# Mutations in a minibinder against a STAS/SEC14 domain-containing protein

The target is a STAS/SEC14 domain-containing protein from Cytophagales.

Target sequence: MEQVFRNDYLKIEVDQQSSIFYWEWSKETYRMSEEDFLSYSNKILGFVLQYSCKYGVENAIDFRFIISPDIQKMIAQQVIEKGRGRFKRLAHVVSSDFVSKLSVEQLWKEYERYNFQEKYFSDVEEAMTWVLEEQ

Starting binder sequence: LIFNFLIGAVALLKIINNGGGSGMSDEEIERAKTQFIYDAQAAIEIAEEFPDDPLVASQAKDNIKIYDEVKELYEAQ

The predicted pose of the binder on its target:
């Protein structure tokens, strides 16, 4: 993978051969402001558009920022306007607490009308394997 | 969506897996509950505000079902 962006809060990497767009949040996100979060969200969307990868992998295991409902709605609007439909598969890597308690049907969402799937994992390597199986 | 609007569900399940939060500070527990409430509220509002985007609306409705189940798990302990 090639590193595209990195600071204390966020790392973005791209594997253009495999068509994977990867981003990872750090524990330092605890200290972000809402303005910071919006700025990084917009930066992620900008790179998503630039690299046009088929697959997304988000690592949110260490994400610690509390996102208000107003900010979540603003992000949803940005995704509708700019980022919707870019990925065929989006994997979310989160704490094993989430994966261990939910059913397969809740962890793996298929939106066939939109040629889109999303799935939850607790391990990055499993997430990478899953998005590549679409090929 | 490219952002994890299920952060609150993850956080609340962490409380459940840690004996109701016995290994967590009061601040950690309160943050988890706050994020869960925010995520549930936002999902309802997104489903209502963006009905013309069927994918975003469907994702929000799916998240609401997950929030309902996680809430039931939390209340059962």
């Amino acid at each position: 993978m090639e590193q595209v962006f990195r600071n204390d809060y966020l790392k973005i990497e791209v594997d253009q051969q495999s068509s994977i767009f990867y981003w990872e949040w750090s524990k330092e996100t605890y200290r972000m402001s809402e303005e910071d979060f919006l700025s990084y969200s917009n930066k992620i969307l900008g790179f998503v558009l630039q690299y046009s990868c088929k697959y997304g992998v988000e690592n949110a295991i260490d994400f610690r920022f509390i996102i208000s409902p107003d900010i979540q709605k603003m992000i949803a609007q940005q995704v509708i306007e700019k980022g919707r439909g870019r990925f065929k598969r989006l994997a979310h890597v989160v704490s094993s607490d989430f994966v261990s308690k939910l059913s397969v049907e809740q962890l793996w969402k298929e939106y066939e009308r939109y040629n889109f799937q999303e799935k939850y994992f607790s391990d990055v390597e499993e997430a990478m394997t899953w998005v590549l199986e679409e090929q | 969506l490219i952002f994890n609007f299920l952060i609150g569900a993850v956080a609340l399940l962490k409380i459940i897996n840690n004996g109701g939060g016995s290994g967590m500070s009061d601040e950690e527990i309160e943050r988890a509950k706050t994020q869960f409430i925010y995520d549930a509220q936002a999902a309802i509002e997104i489903a209502e505000e963006f009905p013309d985007d069927p994918l975003v609306a469907s994702q929000a409705k799916d998240n609401i079902k997950i929030y309902d189940e996680v809430k039931e798990l939390y209340e059962a302990q």

All structures and changes in binding described here come from computation, not experiment.

## 1. Binder position 73

Mutating leucine 73 to glutamate, in the third helix, is predicted to be harmless. Leucine has no consistent contact with the target, whereas glutamate forms a salt bridge with target Lys101. Such an exposed ion pair may gain little, since water already solvates both charges well. The starting design remains the current lead.

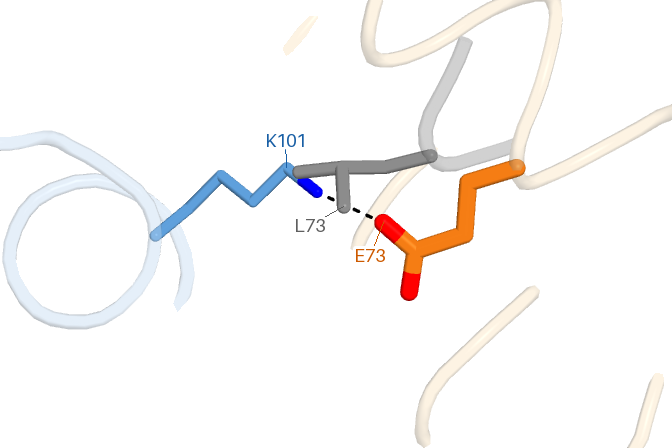
Leucine 73 to glutamate beside target Lys101, with the old side chain in gray, the new in orange and target residues in blue. Each close-up shows one of several predicted models, with close polar atoms joined by dashes; the text counts only contacts that most of the models share.

## 2. Binder position 62

Aspartate 62 to lysine, also in the third helix, leaves predicted binding about the same. Aspartate rests against target Lys109 and hydrogen-bonds to Tyr111. Lysine instead lies along target Trp108 and Tyr111, pairs with Glu118 and hydrogen-bonds to Tyr120. This surface seems to offer partners for either charge. The mutation is not kept.

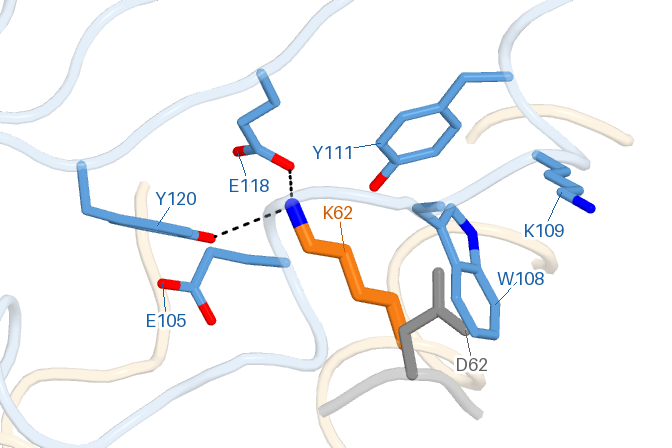
Aspartate 62 to lysine among target Trp108, Lys109, Tyr111, Glu118 and Tyr120.

## 3. Binder position 39

The design changing aspartate 39 to glycine comes out behind in the prediction. From the second helix, aspartate hydrogen-bonds to target Gln72, which glycine only grazes. Losing that bond and placing a flexible residue within a helix could both contribute. Aspartate stays.

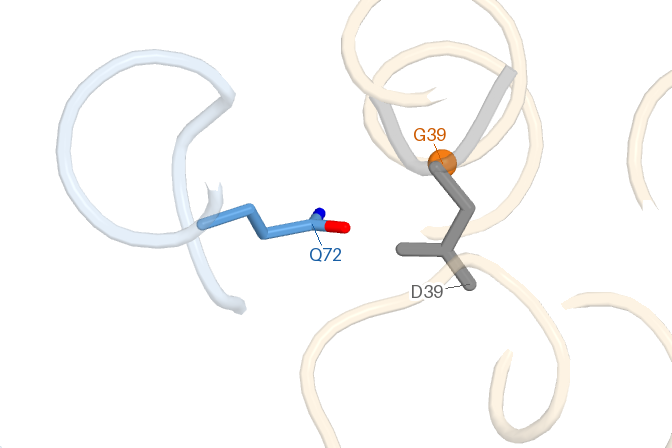
Aspartate 39 to glycine next to target Gln72.

## 4. Binder position 49

Shortening glutamate 49 to aspartate, in the second helix, has no clear effect in silico. The salt bridge with target Lys73 survives, although packing against that lysine is lost. The extra methylene of glutamate appears to matter little, and the current lead is unchanged.

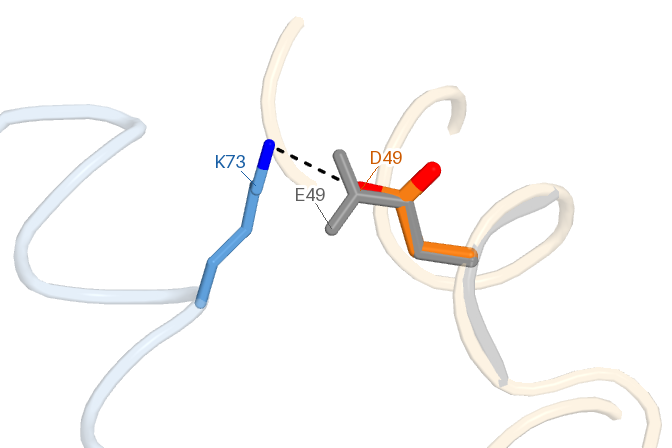
Glutamate 49 to aspartate opposite target Lys73.

## 5. Binder position 3

Phenylalanine 3 to leucine, in the N-terminal loop, is predicted to be neutral. Phenylalanine sits against target Ser41, Ile44 and Ile75, while leucine merely brushes target Glu58 and His92. The contacts do not explain why this loss is tolerated, though the loop may be loosely seated in this design. The mutation is set aside.

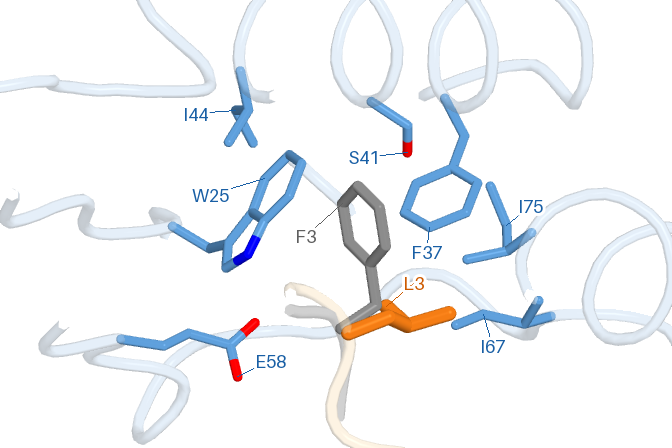
Phenylalanine 3 to leucine near target Ser41, Ile44, Glu58 and Ile75.

## 6. Binder position 35

Replacing glutamine 35 with phenylalanine, in the second helix, is predicted to be harmless. Glutamine touches target Ile66 and hydrogen-bonds to the backbone of Ile67. The ring gives up that bond but spreads across target Phe63, Arg64, Phe65 and Ile66, so broader packing plausibly compensates. Glutamine is retained.

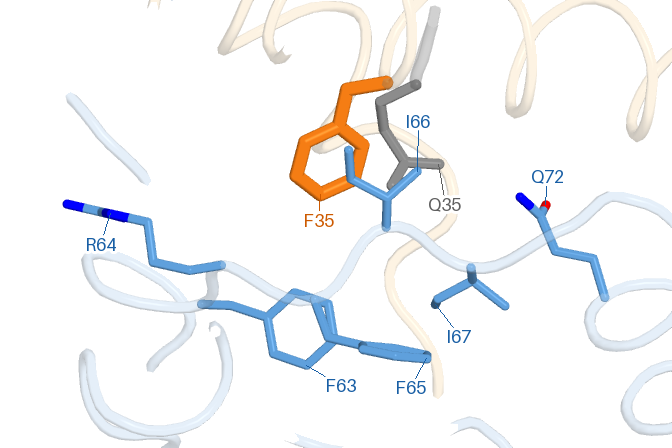
Glutamine 35 to phenylalanine along the target loop from Phe63 to Ile67.

## 7. Binder position 66

Isoleucine 66 to valine, in the third helix, is predicted to boost binding. Isoleucine contacts target Phe98 and Gln106, and in this model valine reaches only Gln106. The contacts offer no direct explanation, although a smaller side chain might let the helix settle more comfortably. This design becomes the current lead.

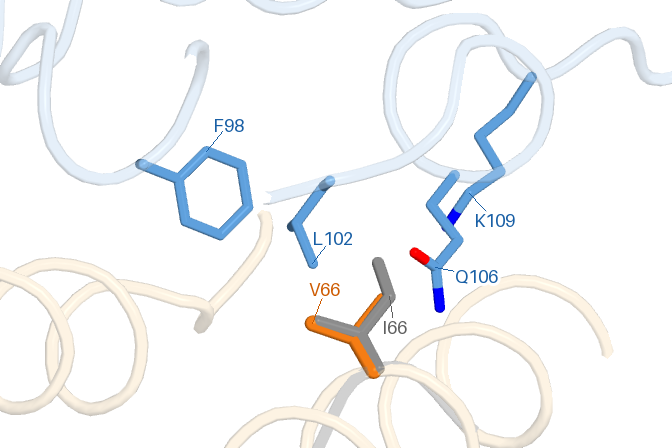
Isoleucine 66 to valine near target Phe98, Leu102, Gln106 and Lys109.

## 8. Binder position 13

With leucine 13 changed to isoleucine, the design underperforms in silico. Both isomers reach from the first helix to target Asp97, Phe98 and Lys101. Isoleucine branches closer to the backbone, which may suit the helix or this surface less well. Elsewhere, binder Asn4 loses a hydrogen bond to target Glu118. Leucine stays.

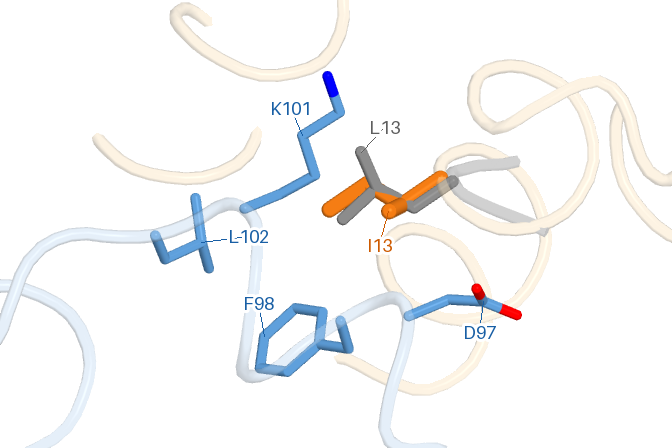
Leucine 13 to isoleucine against target Asp97, Phe98 and Lys101.

## 9. Binder position 49

Glutamate 49 to glutamine makes little difference to predicted binding. The neutral amide trades the salt bridge with target Lys73 for a hydrogen bond to target Gln77. Together with the aspartate result, this suggests that neither length nor charge is critical here. The current lead stands.

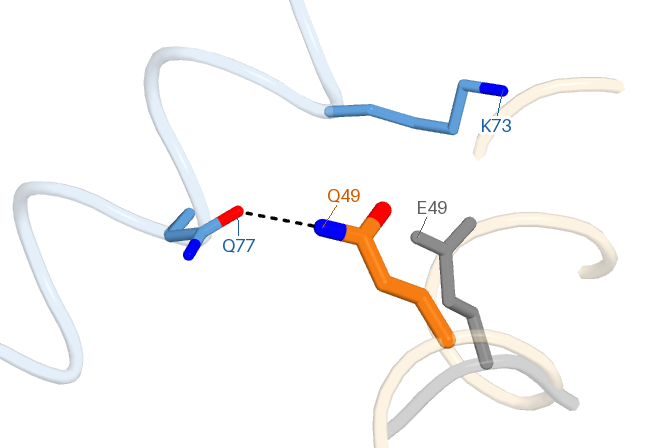
Glutamate 49 to glutamine near target Lys73 and Gln77.

## 10. Binder position 47

Mutating alanine 47 to proline, late in the second helix, is predicted to stabilize the complex. Neither residue has a lasting contact with the target. Proline lacks a backbone NH and tends to bend or end helices, so it may act by reshaping the turn that follows.

Elsewhere, binder Leu55 gains contact with target Arg84 and leaves Phe116, binder Phe3 reaches target Gly83, and binder Glu49 loses its salt bridge. This design, which also carries Val66, becomes the current lead.

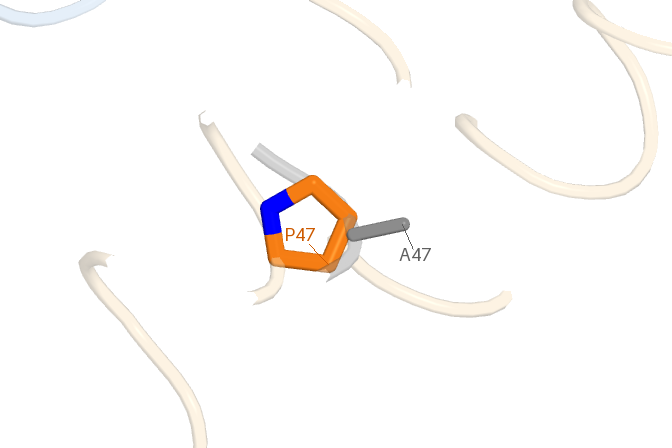
Alanine 47 to proline, with no target residue close enough to be drawn.

## 11. Binder position 55

Leucine 55 to tyrosine, near the start of the third helix, is predicted to diminish binding. Leucine nestles against target Arg84, Tyr111 and Tyr114, and its backbone hydrogen-bonds to Tyr114. Tyrosine keeps those neighbors and adds target Phe116, but the hydrogen bond disappears, as do contacts of binder Leu1 with target Glu58 and Phe63. The ring may shift the binder's seating, and it is not adopted.

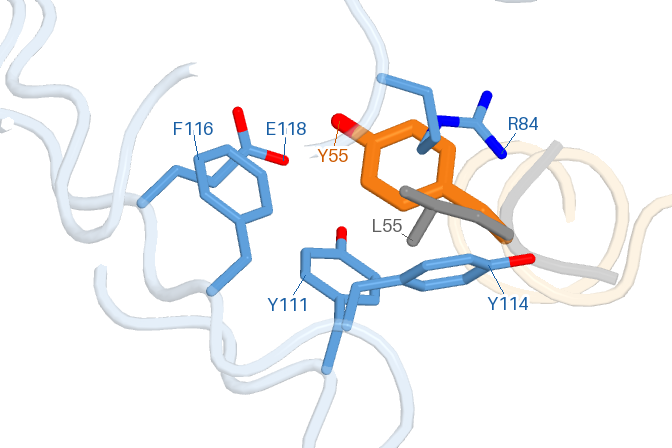
Leucine 55 to tyrosine among target Arg84, Tyr111, Tyr114 and Phe116.

## 12. Binder position 50

Changing phenylalanine 50 to leucine is predicted to be severely harmful. From the loop after the second helix, phenylalanine covers target Ala76, Gln77 and Ile80. The leucine design yields no reliable binding arrangement, so its contacts cannot be read. The broad ring may be needed to cover this helical face or to support the binder's own turn. Phenylalanine stays.

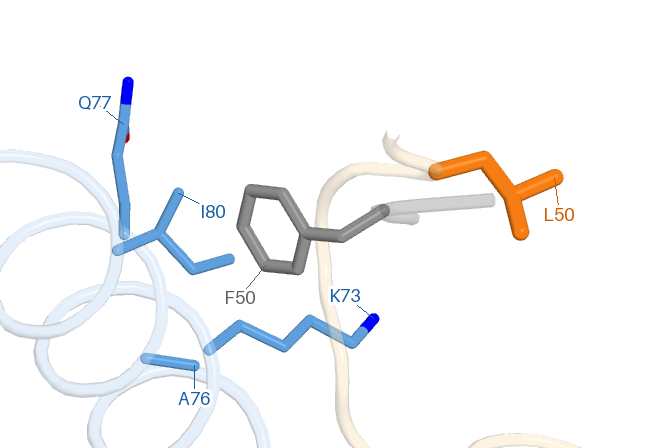
Phenylalanine 50 to leucine, overlaid on the current lead's pose, near target Ala76, Gln77 and Ile80.

## 13. Binder position 55

Leucine 55 to histidine comes out behind in the prediction. Histidine still touches target Tyr111 and Tyr114, but loses leucine's contact with Arg84 and the backbone hydrogen bond. As with tyrosine, a flat ring bearing polar atoms seems to fit less well than an aliphatic side chain. Leucine is retained.

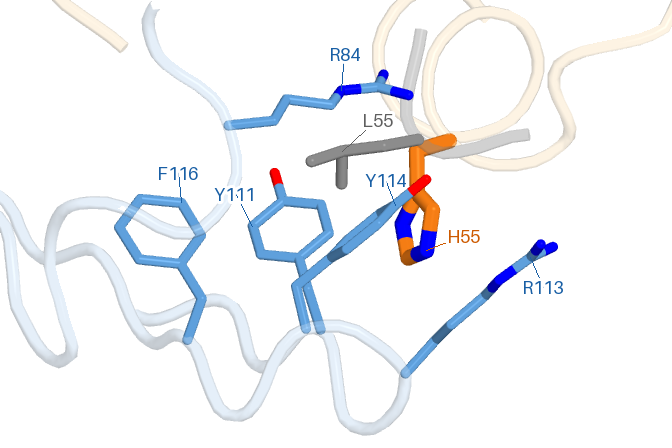
Leucine 55 to histidine near target Arg84, Tyr111 and Tyr114.

## 14. Binder position 3

Phenylalanine 3 to tyrosine is predicted to destabilize the complex. In the current lead, unlike the starting design, the ring occupies a hydrophobic pocket formed by target Trp23, Leu45, Val79, Gly83, Phe87 and Leu90. Tyrosine contacts only target Ile75, and binder Leu1 loses its hold on target Glu58 and Phe63. The pocket probably cannot accommodate a buried hydroxyl. The mutation is dropped.

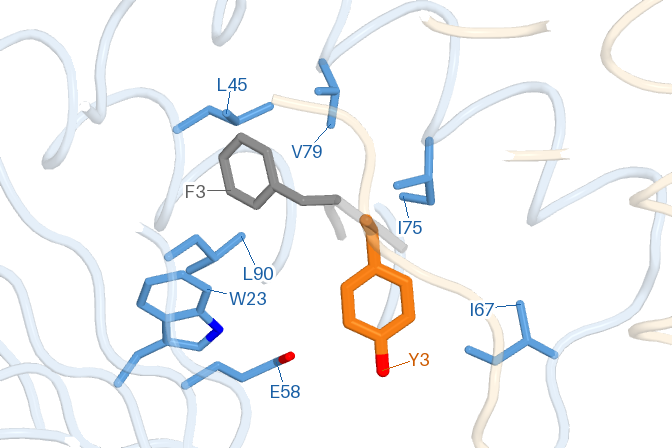
Phenylalanine 3 to tyrosine near target Trp23, Leu45, Ile75, Val79 and Leu90.

## 15. Binder position 62

The design mutating aspartate 62 to isoleucine underperforms in silico. In the current lead, aspartate forms a salt bridge with target Lys109 and a hydrogen bond to Tyr111. Isoleucine offers only nonpolar contact with target Leu107 and Tyr111. Since lysine is tolerated in the starting design, the site seems to reward polar pairing more than a particular charge. Aspartate stays.

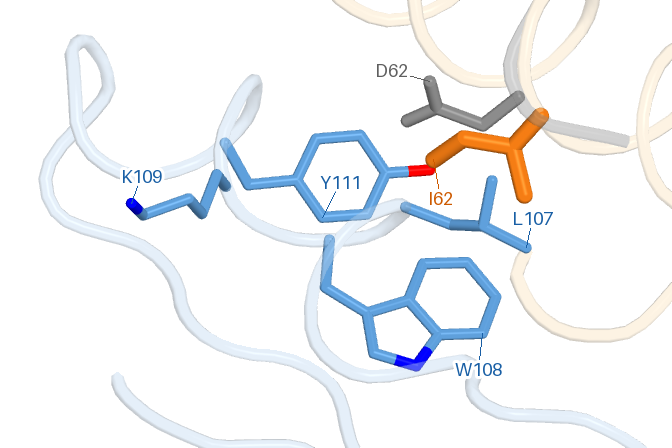
Aspartate 62 to isoleucine beside target Leu107, Lys109 and Tyr111.

## 16. Binder position 3

Phenylalanine 3 to isoleucine is predicted to be harmful. Isoleucine makes no persistent contact with the pocket that the ring fills, and binder Leu1 moves from target Glu58 and Phe63 to Leu45 and Phe87. Hydrophobicity alone appears insufficient. Leucine's neutral result comes from the starting design, where the ring does not occupy this pocket. The current lead keeps phenylalanine.

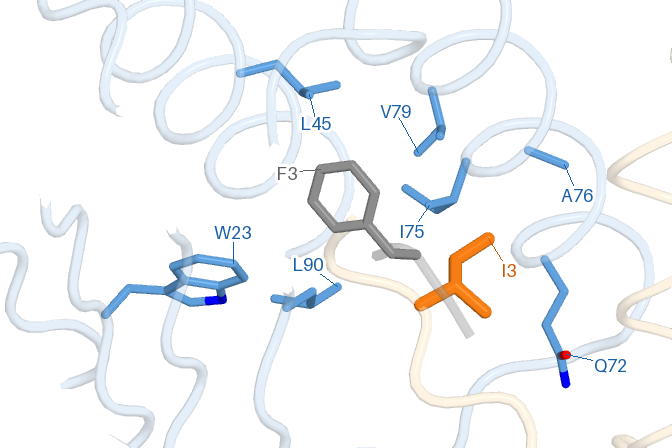
Phenylalanine 3 to isoleucine near target Trp23, Leu45, Val79 and Leu90.

## 17. Binder position 34

Trimming threonine 34 to alanine, in the second helix, is predicted to diminish binding. Threonine only skims target Ile66, and alanine has no regular target contact. So small a loss hardly explains the result, and an effect within the binder is possible. The mutation is not carried forward.

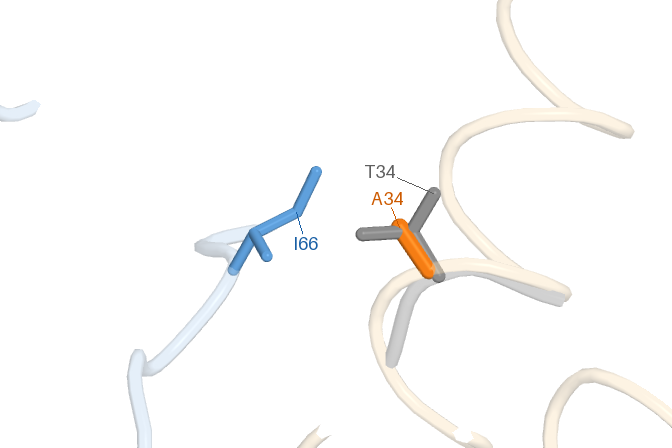
Threonine 34 to alanine near target Ile66.

## 18. Binder position 35

Glutamine 35 to histidine falls far behind in the prediction. Glutamine contacts target Ile66 and the backbone of Ile67, whereas the histidine design cannot be placed on the target with confidence. Losing the hydrogen bond is not a sufficient explanation, given the phenylalanine result in the starting design. Histidine may match neither glutamine's bonding geometry nor phenylalanine's nonpolar packing. Glutamine stays.

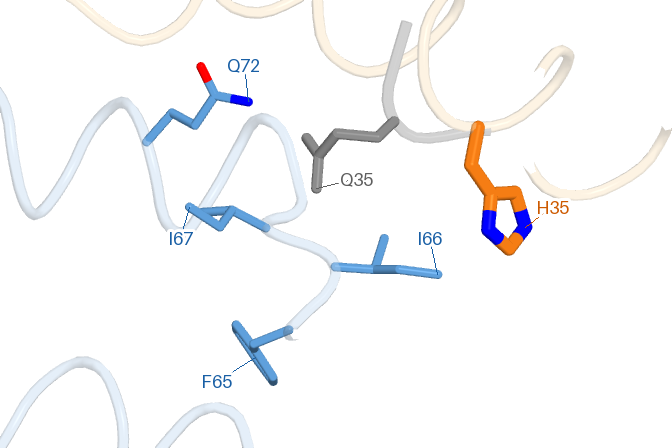
Glutamine 35 to histidine, overlaid on the current lead's pose, near target Phe65, Ile66, Ile67 and Gln72.

## Final design and target preferences

Design 10 is the best overall, combining isoleucine 66 to valine with alanine 47 to proline. It greatly outperforms the starting design in silico, and its interface is modelled with confidence.

Final binder sequence: LIFNFLIGAVALLKIINNGGGSGMSDEEIERAKTQFIYDAQAAIEIPEEFPDDPLVASQAKDNIKVYDEVKELYEAQ

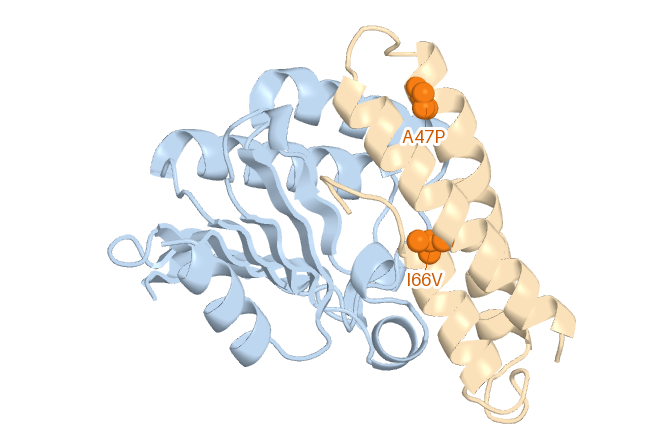
The final complex, with the target in pale blue, the binder in pale orange and the mutated side chains as orange spheres.

The predictions favor phenylalanine at binder position 50, over target Ala76 and Ile80, and at position 3, in the pocket around target Trp23 and Phe87. They favor leucine at position 13, against target Phe98, and at position 55, against target Tyr111 and Tyr114. Binder Leu1, Ile2, Phe5, Leu6 and Tyr38 extend the modelled packing but are untested.

Among polar contacts, the predictions favor binder Asp39 for target Gln72, Gln35 for the backbone of target Ile67, and a charged residue at position 62, near target Lys109 and Glu118. They also prefer binder Val66, Pro47 and Thr34, for reasons that direct contacts leave unclear. Binder positions 49 and 73 tolerate the polar replacements tried, with no predicted gain.

The predictions disfavor leucine at binder position 50 and histidine at 35 most strongly. They also argue against tyrosine or isoleucine at 3, tyrosine or histidine at 55, isoleucine at 13 or 62, glycine at 39 and alanine at 34.